The target is a NUDIX hydrolase from Reinekea.

Target sequence: MSLNSLSKLKPCDLSAIELAQYPANNMANSQLHWAVIVARYQNQWVFVKHKDRTTLESPGGKREPGETIGECAHRELFEETGATNFNLEPMATYAIKLPHGELSYGQLFFASIDSLGPLPSSEIEKVVCSSKYPDAHTYPNVHPFLLDQVKNKLNLA

Starting binder sequence: MTVEEFIEMLEERIEENARILAKLAEIYKKFLSEEEAAENLASHALNFARRELRAIREFIEEQARQ

The predicted pose of the binder on its target:
């Protein structure tokens, strides 16, 4: 499944996709299509609201041609949250199962943000910092699972 | 993993860190002053260096347990 094909799926279609998690650094960059960043700022989870959606999601996005997944994660975190000073570490490779049974792979990162600046992206309406998960997620069967993996791996409240 | 394999892994990570710093430098030019960009890039470089030192410490500790 190409990045373009994945981008055509509705978020609710992805809610029916089986998720598998892999250790970090076990796949070539060309096979990693997506970065998802579970981020914290001042002991709160960081979510973003896209202008065209009613729900919240973790920062992240698709890898661009010629970009490593680490480059993608650093770029997306800045672009979607305005974070300028942060530490970003790979946590795991994950897979989503697409409607036709194919797997699509992404990289899960954890970010500890030290400073937020103005939002550079025109696609993001706002950044939401919260001690709790949102009531509704853009990717309800993907992002809450990934949040839990990071929370448990790092033993966070 | 062997010492040689570990060193190769570190070299790949160091090259990747350099690519990330270059990308952030390009992006920060658009939004930050020169001083702010330099401070943030230095902070990222320090964070990368500490991560590699942690990996080295963990490798040495694992070797000592074997």
């Amino acid at each position: 499944m190409s990045l373009n094909s994945l981008s055509k799926l509705k978020p609710c279609d992805l809610s029916a996709i089986e998720l598998a998690q892999y250790p970090a650094n076990n796949m070539a960059n060309s096979q990693l299509h997506w970065a998802v960043i579970v981020a914290r700022y001042q002991n709160q989870w960081v979510f973003v609201k896209h202008k065209d959606r009613t729900t919240l999601e973790s920062p992240g996005g698709k890898r661009e041609p010629g970009e490593t997944i680490g480059e993608c994660a650093h770029r997306e975190l800045f672009e979607e949250t305005g974070a300028t000073n942060f530490n970003l570490e790979p946590m795991a490779t994950y897979a989503i199962k697409l409607p036709h049974g194919e797997l699509s792979y992404g990289q899960l990162f954890f970010a500890s943000i030290d400073s937020l600046g103005p939002l550079p992206s025109s696609e993001i309406e706002k950044v939401v910092c919260s001690s709790k998960y949102p009531d509704a997620h853009t990717y309800p069967n993907v992002h809450p699972f990934l949040l839990d993996q990071v929370k448990n791996k790092l033993n966070l409240a | 993993m062997t010492v040689e394999e570990f060193i190769e892994m570190l070299e790949e990570r160091i090259e990747e860190n350099a690519r990330i710093l270059a990308k952030l430098a390009e992006i920060y030019k658009k939004f930050l002053s020169e001083e702010e960009a330099a401070e943030n890039l230095a902070s990222h470089a320090l964070n990368f260096a500490r991560r590699e030192l942690r990996a080295i410490r963990e490798f040495i500790e694992e070797q000592a347990r074997q």

All structures and binding changes described here are computed predictions, not laboratory measurements.

## Variant 1: positions 23, 27 and 48

Mutating the binder's lysine 23 to arginine, isoleucine 27 to lysine and phenylalanine 48 to tyrosine is predicted to destabilize the complex severely. In the starting design, Lys23 on helix 1 forms a salt bridge with the target's Glu67, and Ile27 rests against the target's Arg75 and Phe78. Phe48, on helix 2, meets the target's His74. The variant has no reliable placement. A positive charge beside Arg75 may be responsible, but the mutations cannot be separated.

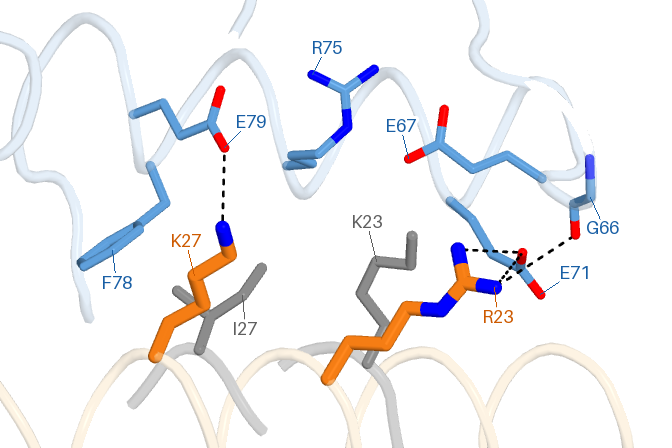
Lysine 23 to arginine and isoleucine 27 to lysine near the target's Glu67, Arg75 and Phe78, with old side chains gray, new ones orange and target residues blue. Throughout, dashed lines are the polar contacts of just the one model drawn; the description keeps to bonds found in a majority of the models.

## Variant 2: positions 20, 24 and 51

With isoleucine 20 to arginine, leucine 24 to arginine and arginine 51 to aspartate, predicted binding is greatly reduced. Ile20 and Leu24 normally cover the target helix around His74, while Arg51 hydrogen-bonds to the backbone of the target's Leu88. The model cannot settle on a binding mode, plausibly because charges replace nonpolar contacts and aspartate cannot donate that bond.

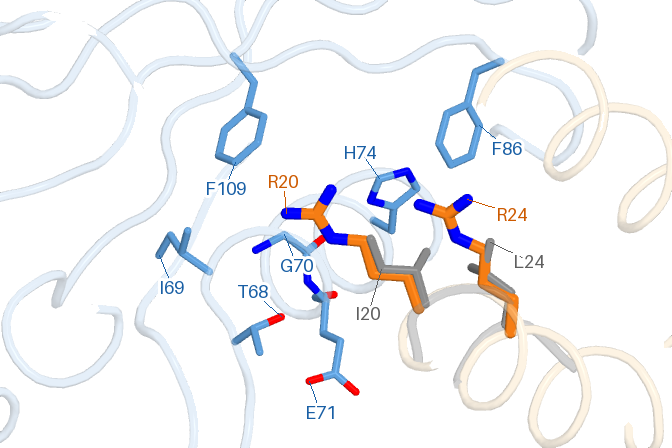
Leucine 24 to arginine and isoleucine 20 to arginine, overlaid on the earlier pose near the target's Gly70, Glu71 and His74.

## Variant 3: position 31

Phenylalanine 31 to methionine underperforms in silico. Both side chains touch the target's Phe78 and Pro120, so the contacts alone do not explain the loss. A flat ring may fit these cyclic partners better than a flexible chain does.

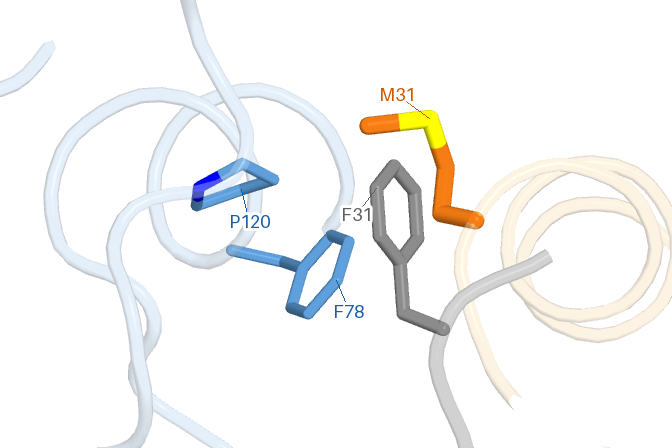
Phenylalanine 31 to methionine beside the target's Phe78 and Pro120.

## Variant 4: positions 19, 23 and 27

Combining arginine 19 to lysine, lysine 23 to glutamate and isoleucine 27 to methionine is predicted to be strongly deleterious. In the starting design, Arg19 pairs with the target's Glu71 and hydrogen-bonds to its Gly66 backbone. The variant cannot be docked with confidence. Charge reversal is a likely contributor, since Glu23 would face the target's acidic Glu67 and Glu71.

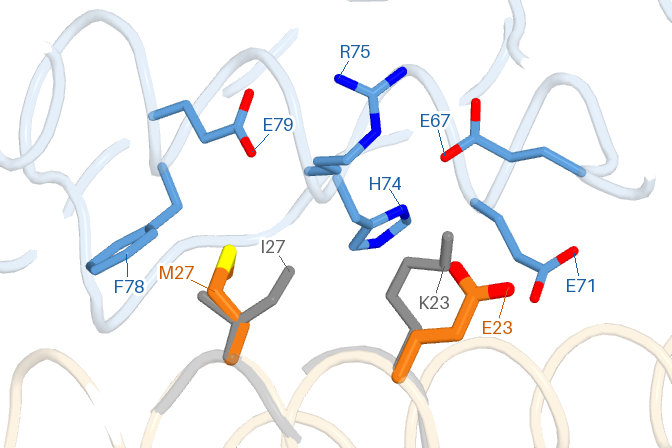
Lysine 23 to glutamate and isoleucine 27 to methionine, overlaid on the earlier pose near the target's Glu67, Glu71, Arg75 and Phe78.

## Variant 5: position 47

Asparagine 47 to isoleucine leaves predicted binding essentially unchanged. This helix 2 position loses its hydrogen bond to the backbone of the target's Phe86 but still touches the target's Asn87, to which the binder's Arg51 gains a hydrogen bond. The original bond seems dispensable or replaceable. The starting design remains the current lead.

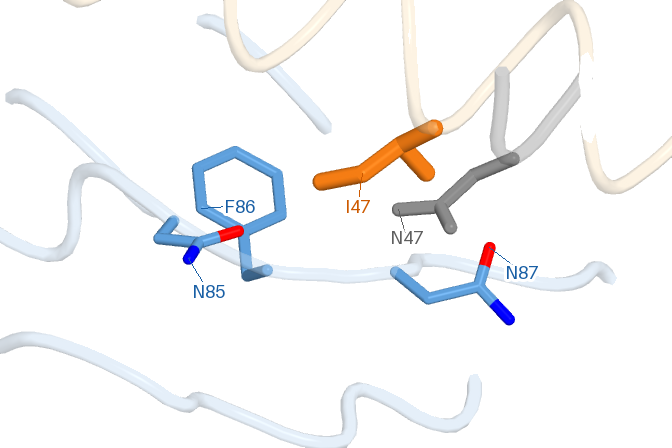
Asparagine 47 to isoleucine beside the target's Asn85, Phe86 and Asn87.

## Variant 6: position 20

Isoleucine 20 to arginine, now alone, is predicted to destabilize the complex greatly. Ile20 fits against the target's Gly70, Glu71 and His74; with arginine, no dependable pose emerges. Glycine lets a neighboring helix approach closely, probably leaving little room for a long, charged side chain, even with a glutamate nearby. This mutation could by itself account for variant 2.

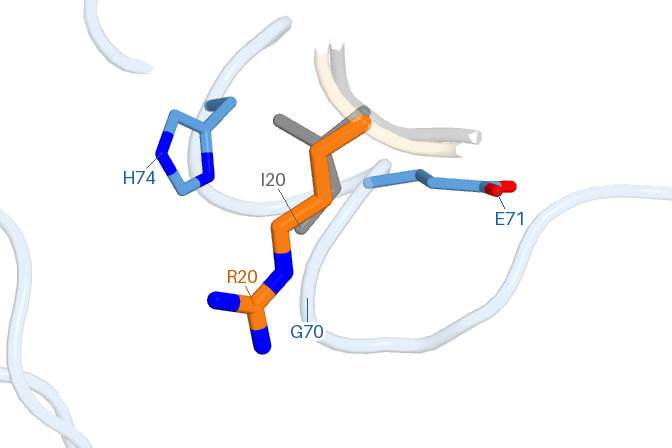
Isoleucine 20 to arginine beside the target's Gly70, Glu71 and His74.

## Variant 7: position 27

Isoleucine 27 to leucine outperforms the current lead in silico. Leucine keeps the same target partners, Arg75 and Phe78. On helix 2, Asn40 gains a hydrogen bond to the target's Thr84, while Ser43 and Asn47 lose theirs to its Asn85 and Phe86, and Arg51 leaves its Glu89. These exchanges do not clearly explain the gain. Leucine may fit the surface better, and it generally favors helices more than β-branched isoleucine does. This variant becomes the current lead.

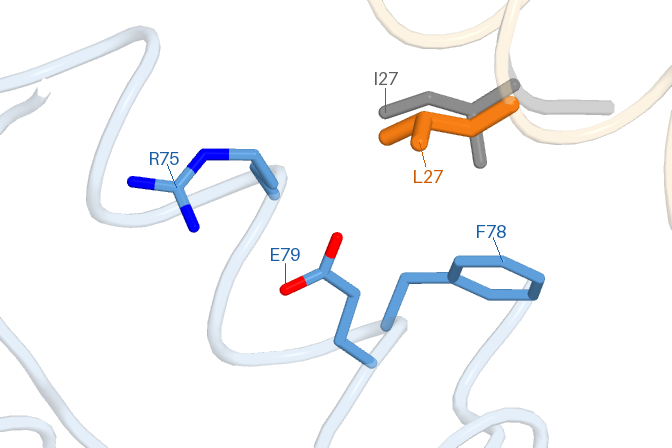
Isoleucine 27 to leucine beside the target's Arg75, Phe78 and Glu79.

## Variant 8: positions 23, 27 and 31

Together, lysine 23 to arginine, leucine 27 to glutamine and phenylalanine 31 to histidine reduce predicted binding. Arg23 forms salt bridges with the target's Glu67 and Glu71, and His31 stays against its Phe78 and Pro120. However, Gln27 loses the target's Arg75, and the binder's Ile20 and Leu24 lose contact with Gly70 and His74, respectively. Extra charge pairing apparently does not make up for looser packing.

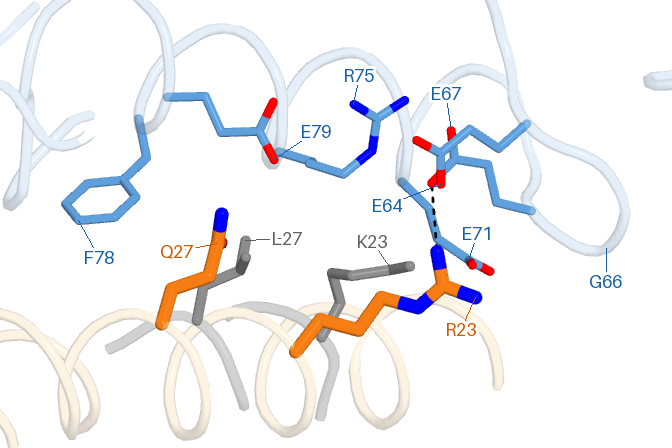
Lysine 23 to arginine and leucine 27 to glutamine near the target's Glu67, Glu71, Arg75 and Phe78.

## Variant 9: position 48

Phenylalanine 48 to leucine is predicted to be deleterious. The smaller side chain only grazes the target's His74, which the ring had covered. The binder's Asn40 also loses its hydrogen bond to Thr84, although Asn47 regains its bond to the Phe86 backbone. Nonpolar character alone seems insufficient here; reach or ring shape may matter too.

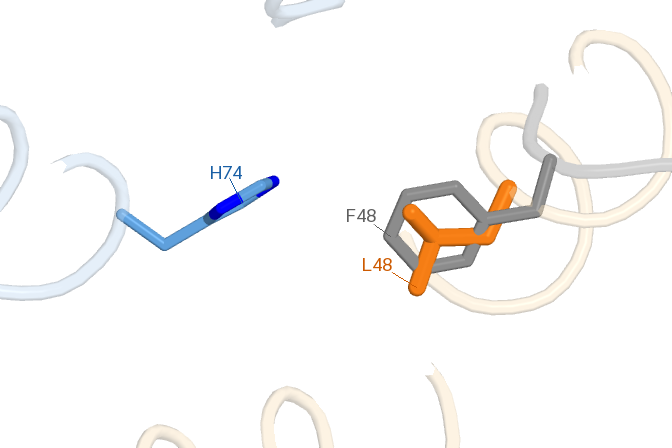
Phenylalanine 48 to leucine beside the target's His74.

## Variant 10: positions 27, 28 and 40

The combination of leucine 27 to histidine, tyrosine 28 to serine and asparagine 40 to lysine underperforms badly in silico. In the current lead, Leu27 and Tyr28 both lie against the target's Phe78, and Tyr28 and Asn40 hydrogen-bond to its Thr84. The variant's placement is uncertain. Stripping nonpolar surface from around Phe78 could contribute, though no single mutation can be blamed.

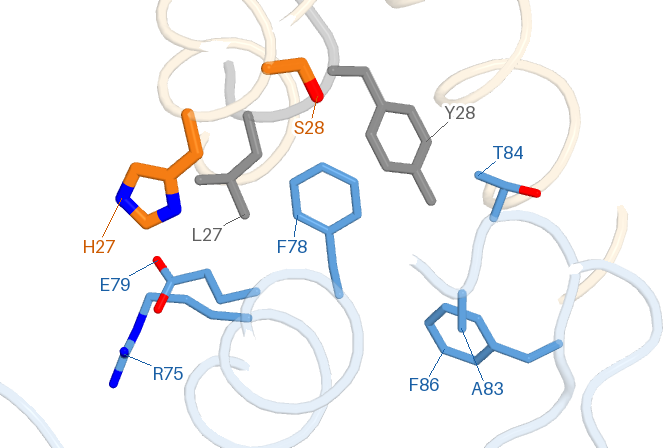
Leucine 27 to histidine and tyrosine 28 to serine near the target's Arg75, Phe78 and Thr84.

## Variant 11: position 40

Asparagine 40 to glutamate sharply reduces predicted binding. Asn40 sits against the target's Thr84 and hydrogen-bonds to it, whereas the variant yields no trustworthy complex. Longer, charged side chains may fit poorly here, an idea also consistent with the lysine in variant 10.

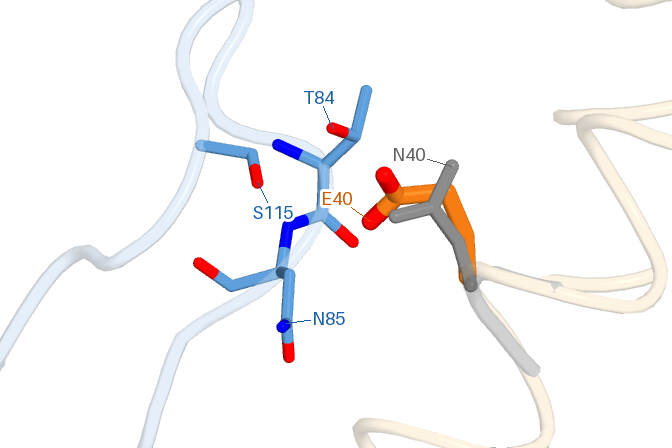
Asparagine 40 to glutamate, overlaid on the earlier pose near the target's Thr84, Asn85 and Ser115.

## Variant 12: positions 31, 44 and 64

Phenylalanine 31 to histidine, histidine 44 to glutamine and alanine 64 to leucine are together predicted to be neutral. His31 preserves the contacts with the target's Phe78 and Pro120, in keeping with a preference for rings. Where His44 hydrogen-bonds to the target backbone at Thr84, Gln44 does so at Phe86, as does Asn47 in this variant. Position 64 has no lasting target contact. Gains and losses could be canceling, and the current lead stays.

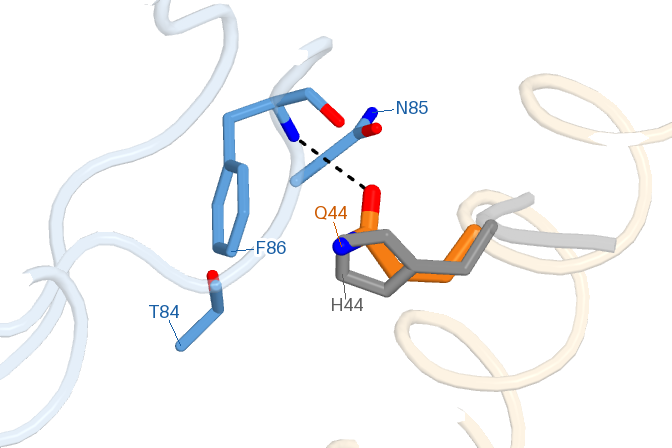
Histidine 44 to glutamine beside the target's Thr84, Asn85 and Phe86.

## Variant 13: positions 26, 28 and 64

Glutamate 26 to proline, tyrosine 28 to phenylalanine and alanine 64 to arginine are together predicted to stabilize the complex. Phe28 keeps the ring contacts with the target's Phe78 and Thr84 while giving up the hydrogen bond to the Thr84 backbone. The binder's Arg19 gains contact with the target's Thr68.

Neither position 26 nor 64 touches the target consistently, and proline usually strains a helix, so the gain is hard to explain or assign. All three mutations are carried into the new current lead.

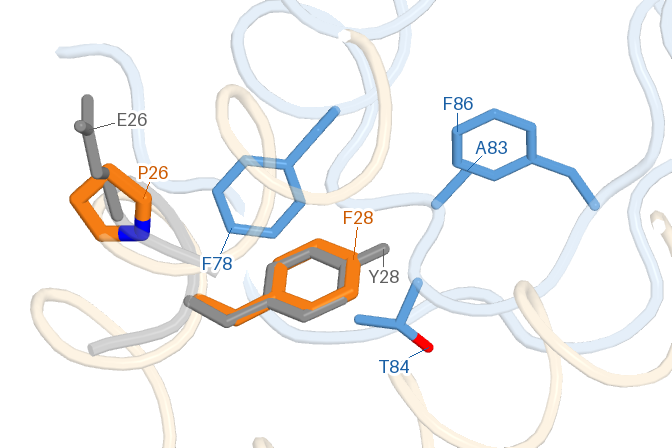
Tyrosine 28 to phenylalanine and glutamate 26 to proline, with the target's Phe78, Thr84 and Phe86.

## Variant 14: positions 24, 44 and 51

Leucine 24 to valine, histidine 44 to serine and arginine 51 to methionine are jointly predicted to be highly deleterious. No convincing binding mode remains. Valine and serine may be too short to reach the target's His74 and Thr84, respectively, and methionine cannot reproduce the hydrogen bond to its Leu88 backbone. Their separate costs are unknown.

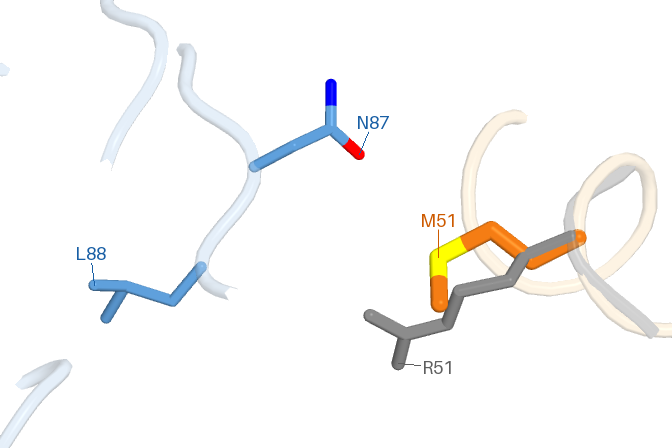
Arginine 51 to methionine, overlaid on the earlier pose near the target's Asn87 and Leu88.

## Variant 15: position 23

With lysine 23 to leucine, predicted binding falls steeply. Lysine touches the target's Glu67, Glu71 and Arg75 and forms a salt bridge with Glu67; leucine retains only the Glu71 contact. The binder's Arg19 also loses Gly66 and Thr68, and Ile20 loses Gly70. A long, positive side chain appears to anchor this region despite the like charge of nearby Arg75.

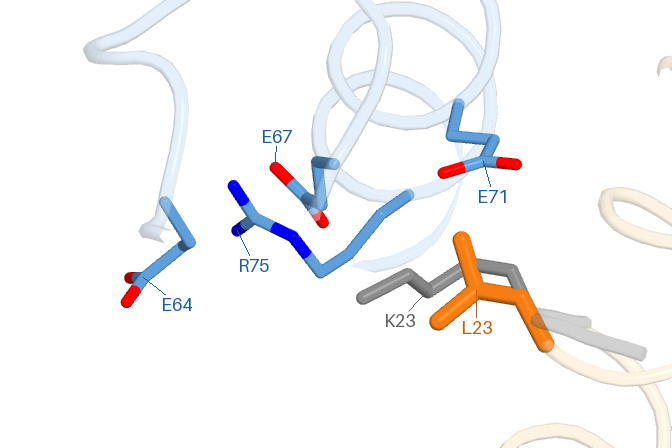
Lysine 23 to leucine among the target's Glu64, Glu67, Glu71 and Arg75.

## Variant 16: position 43

Serine 43 to threonine performs about as well as the current lead in silico. Either residue only brushes the target's Asn85, and the binder's Asn47 loses a hydrogen bond to that residue at no evident cost. This edge of the interface seems tolerant, but the mutation is not kept.

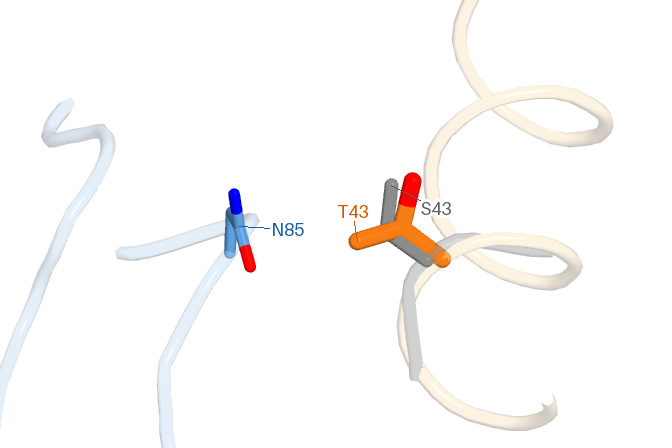
Serine 43 to threonine beside the target's Asn85.

## Variant 17: positions 23, 24 and 48

Introducing lysine 23 to phenylalanine, leucine 24 to phenylalanine and phenylalanine 48 to methionine is predicted to destabilize the complex substantially. The binder is no longer placed reliably. Phe23 cannot form the salt bridge with the target's Glu67, echoing variant 15, and Phe24 may crowd the target's His74. The role of position 48, whose contact with His74 is only marginal in the current lead, is unclear.

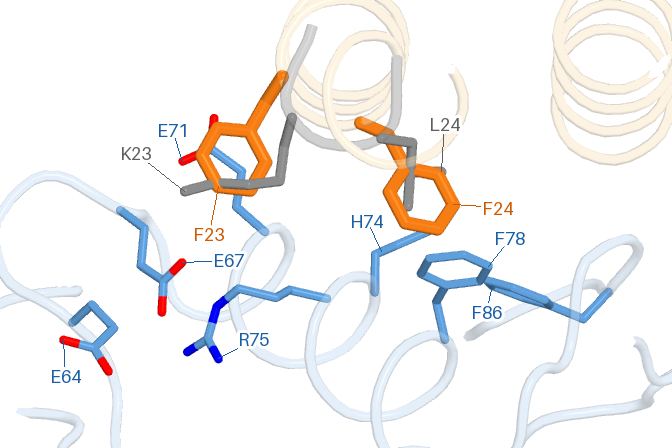
Lysine 23 to phenylalanine and leucine 24 to phenylalanine near the target's Glu67, Glu71 and His74.

## Variant 18: position 27

Leucine 27 to glutamine, on its own, underperforms by a wide margin in silico. As in variant 8, glutamine keeps the target's Phe78 but loses its Arg75. The binder's Arg19 and Ile20 also lose their contacts with Gly66, Thr68 and Gly70. A polar amide probably covers this patch less well than leucine, loosening helix 1. The milder loss in variant 8 may reflect its other mutations or its different parent design.

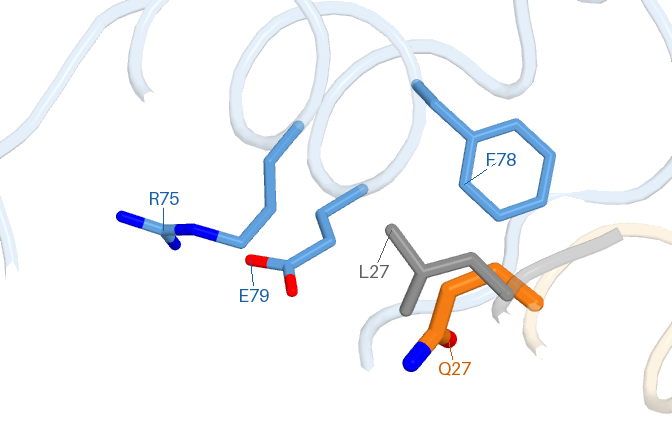
Leucine 27 to glutamine beside the target's Arg75, Phe78 and Glu79.

## The final design and what the target wants

The best design overall is variant 13, which carries isoleucine 27 to leucine, glutamate 26 to proline, tyrosine 28 to phenylalanine and alanine 64 to arginine. Its interface is modelled with confidence, and its predicted binding is greatly improved over the starting design.

Final binder sequence: MTVEEFIEMLEERIEENARILAKLAPLFKKFLSEEEAAENLASHALNFARRELRAIREFIEEQRRQ

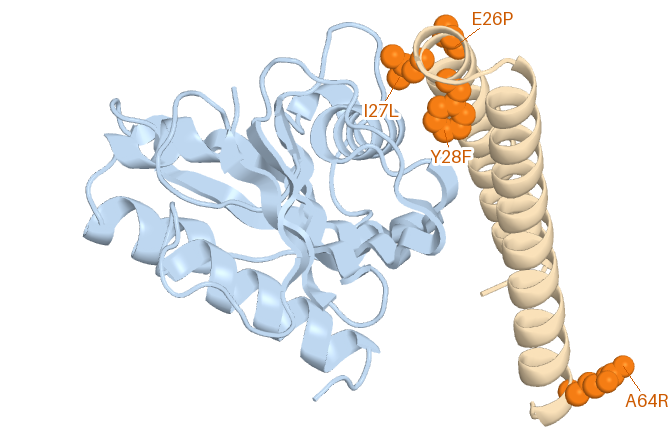
The final complex, with the target pale blue, the binder pale orange and side chains that differ from the start shown as orange spheres.

The predictions favor a nonpolar face on binder helix 1, laid along the target helix from Gly70 to Phe78. That means isoleucine at 20, leucine at 27 and a ring at 31. The best design also has Leu24 and Phe28, though neither position is tested alone. Beside this face, the target's Glu67 and Glu71 are met by positive side chains, Lys23 and Arg19, with the firmest evidence for position 23.

On helix 2, the predictions favor small, neutral Asn40 against the target's Thr84, and phenylalanine over leucine at 48. His44 and Arg51 supply hydrogen bonds to the target backbone, although their individual value is unresolved. Positions 43 and 47 tolerate the substitutions tried.

The predictions argue against arginine at 20, glutamate at 40, glutamine at 27, methionine at 31 and loss of the positive charge at 23. Across these variants, preserving close nonpolar contact and the Glu67 salt bridge appears to matter more than retaining every peripheral hydrogen bond.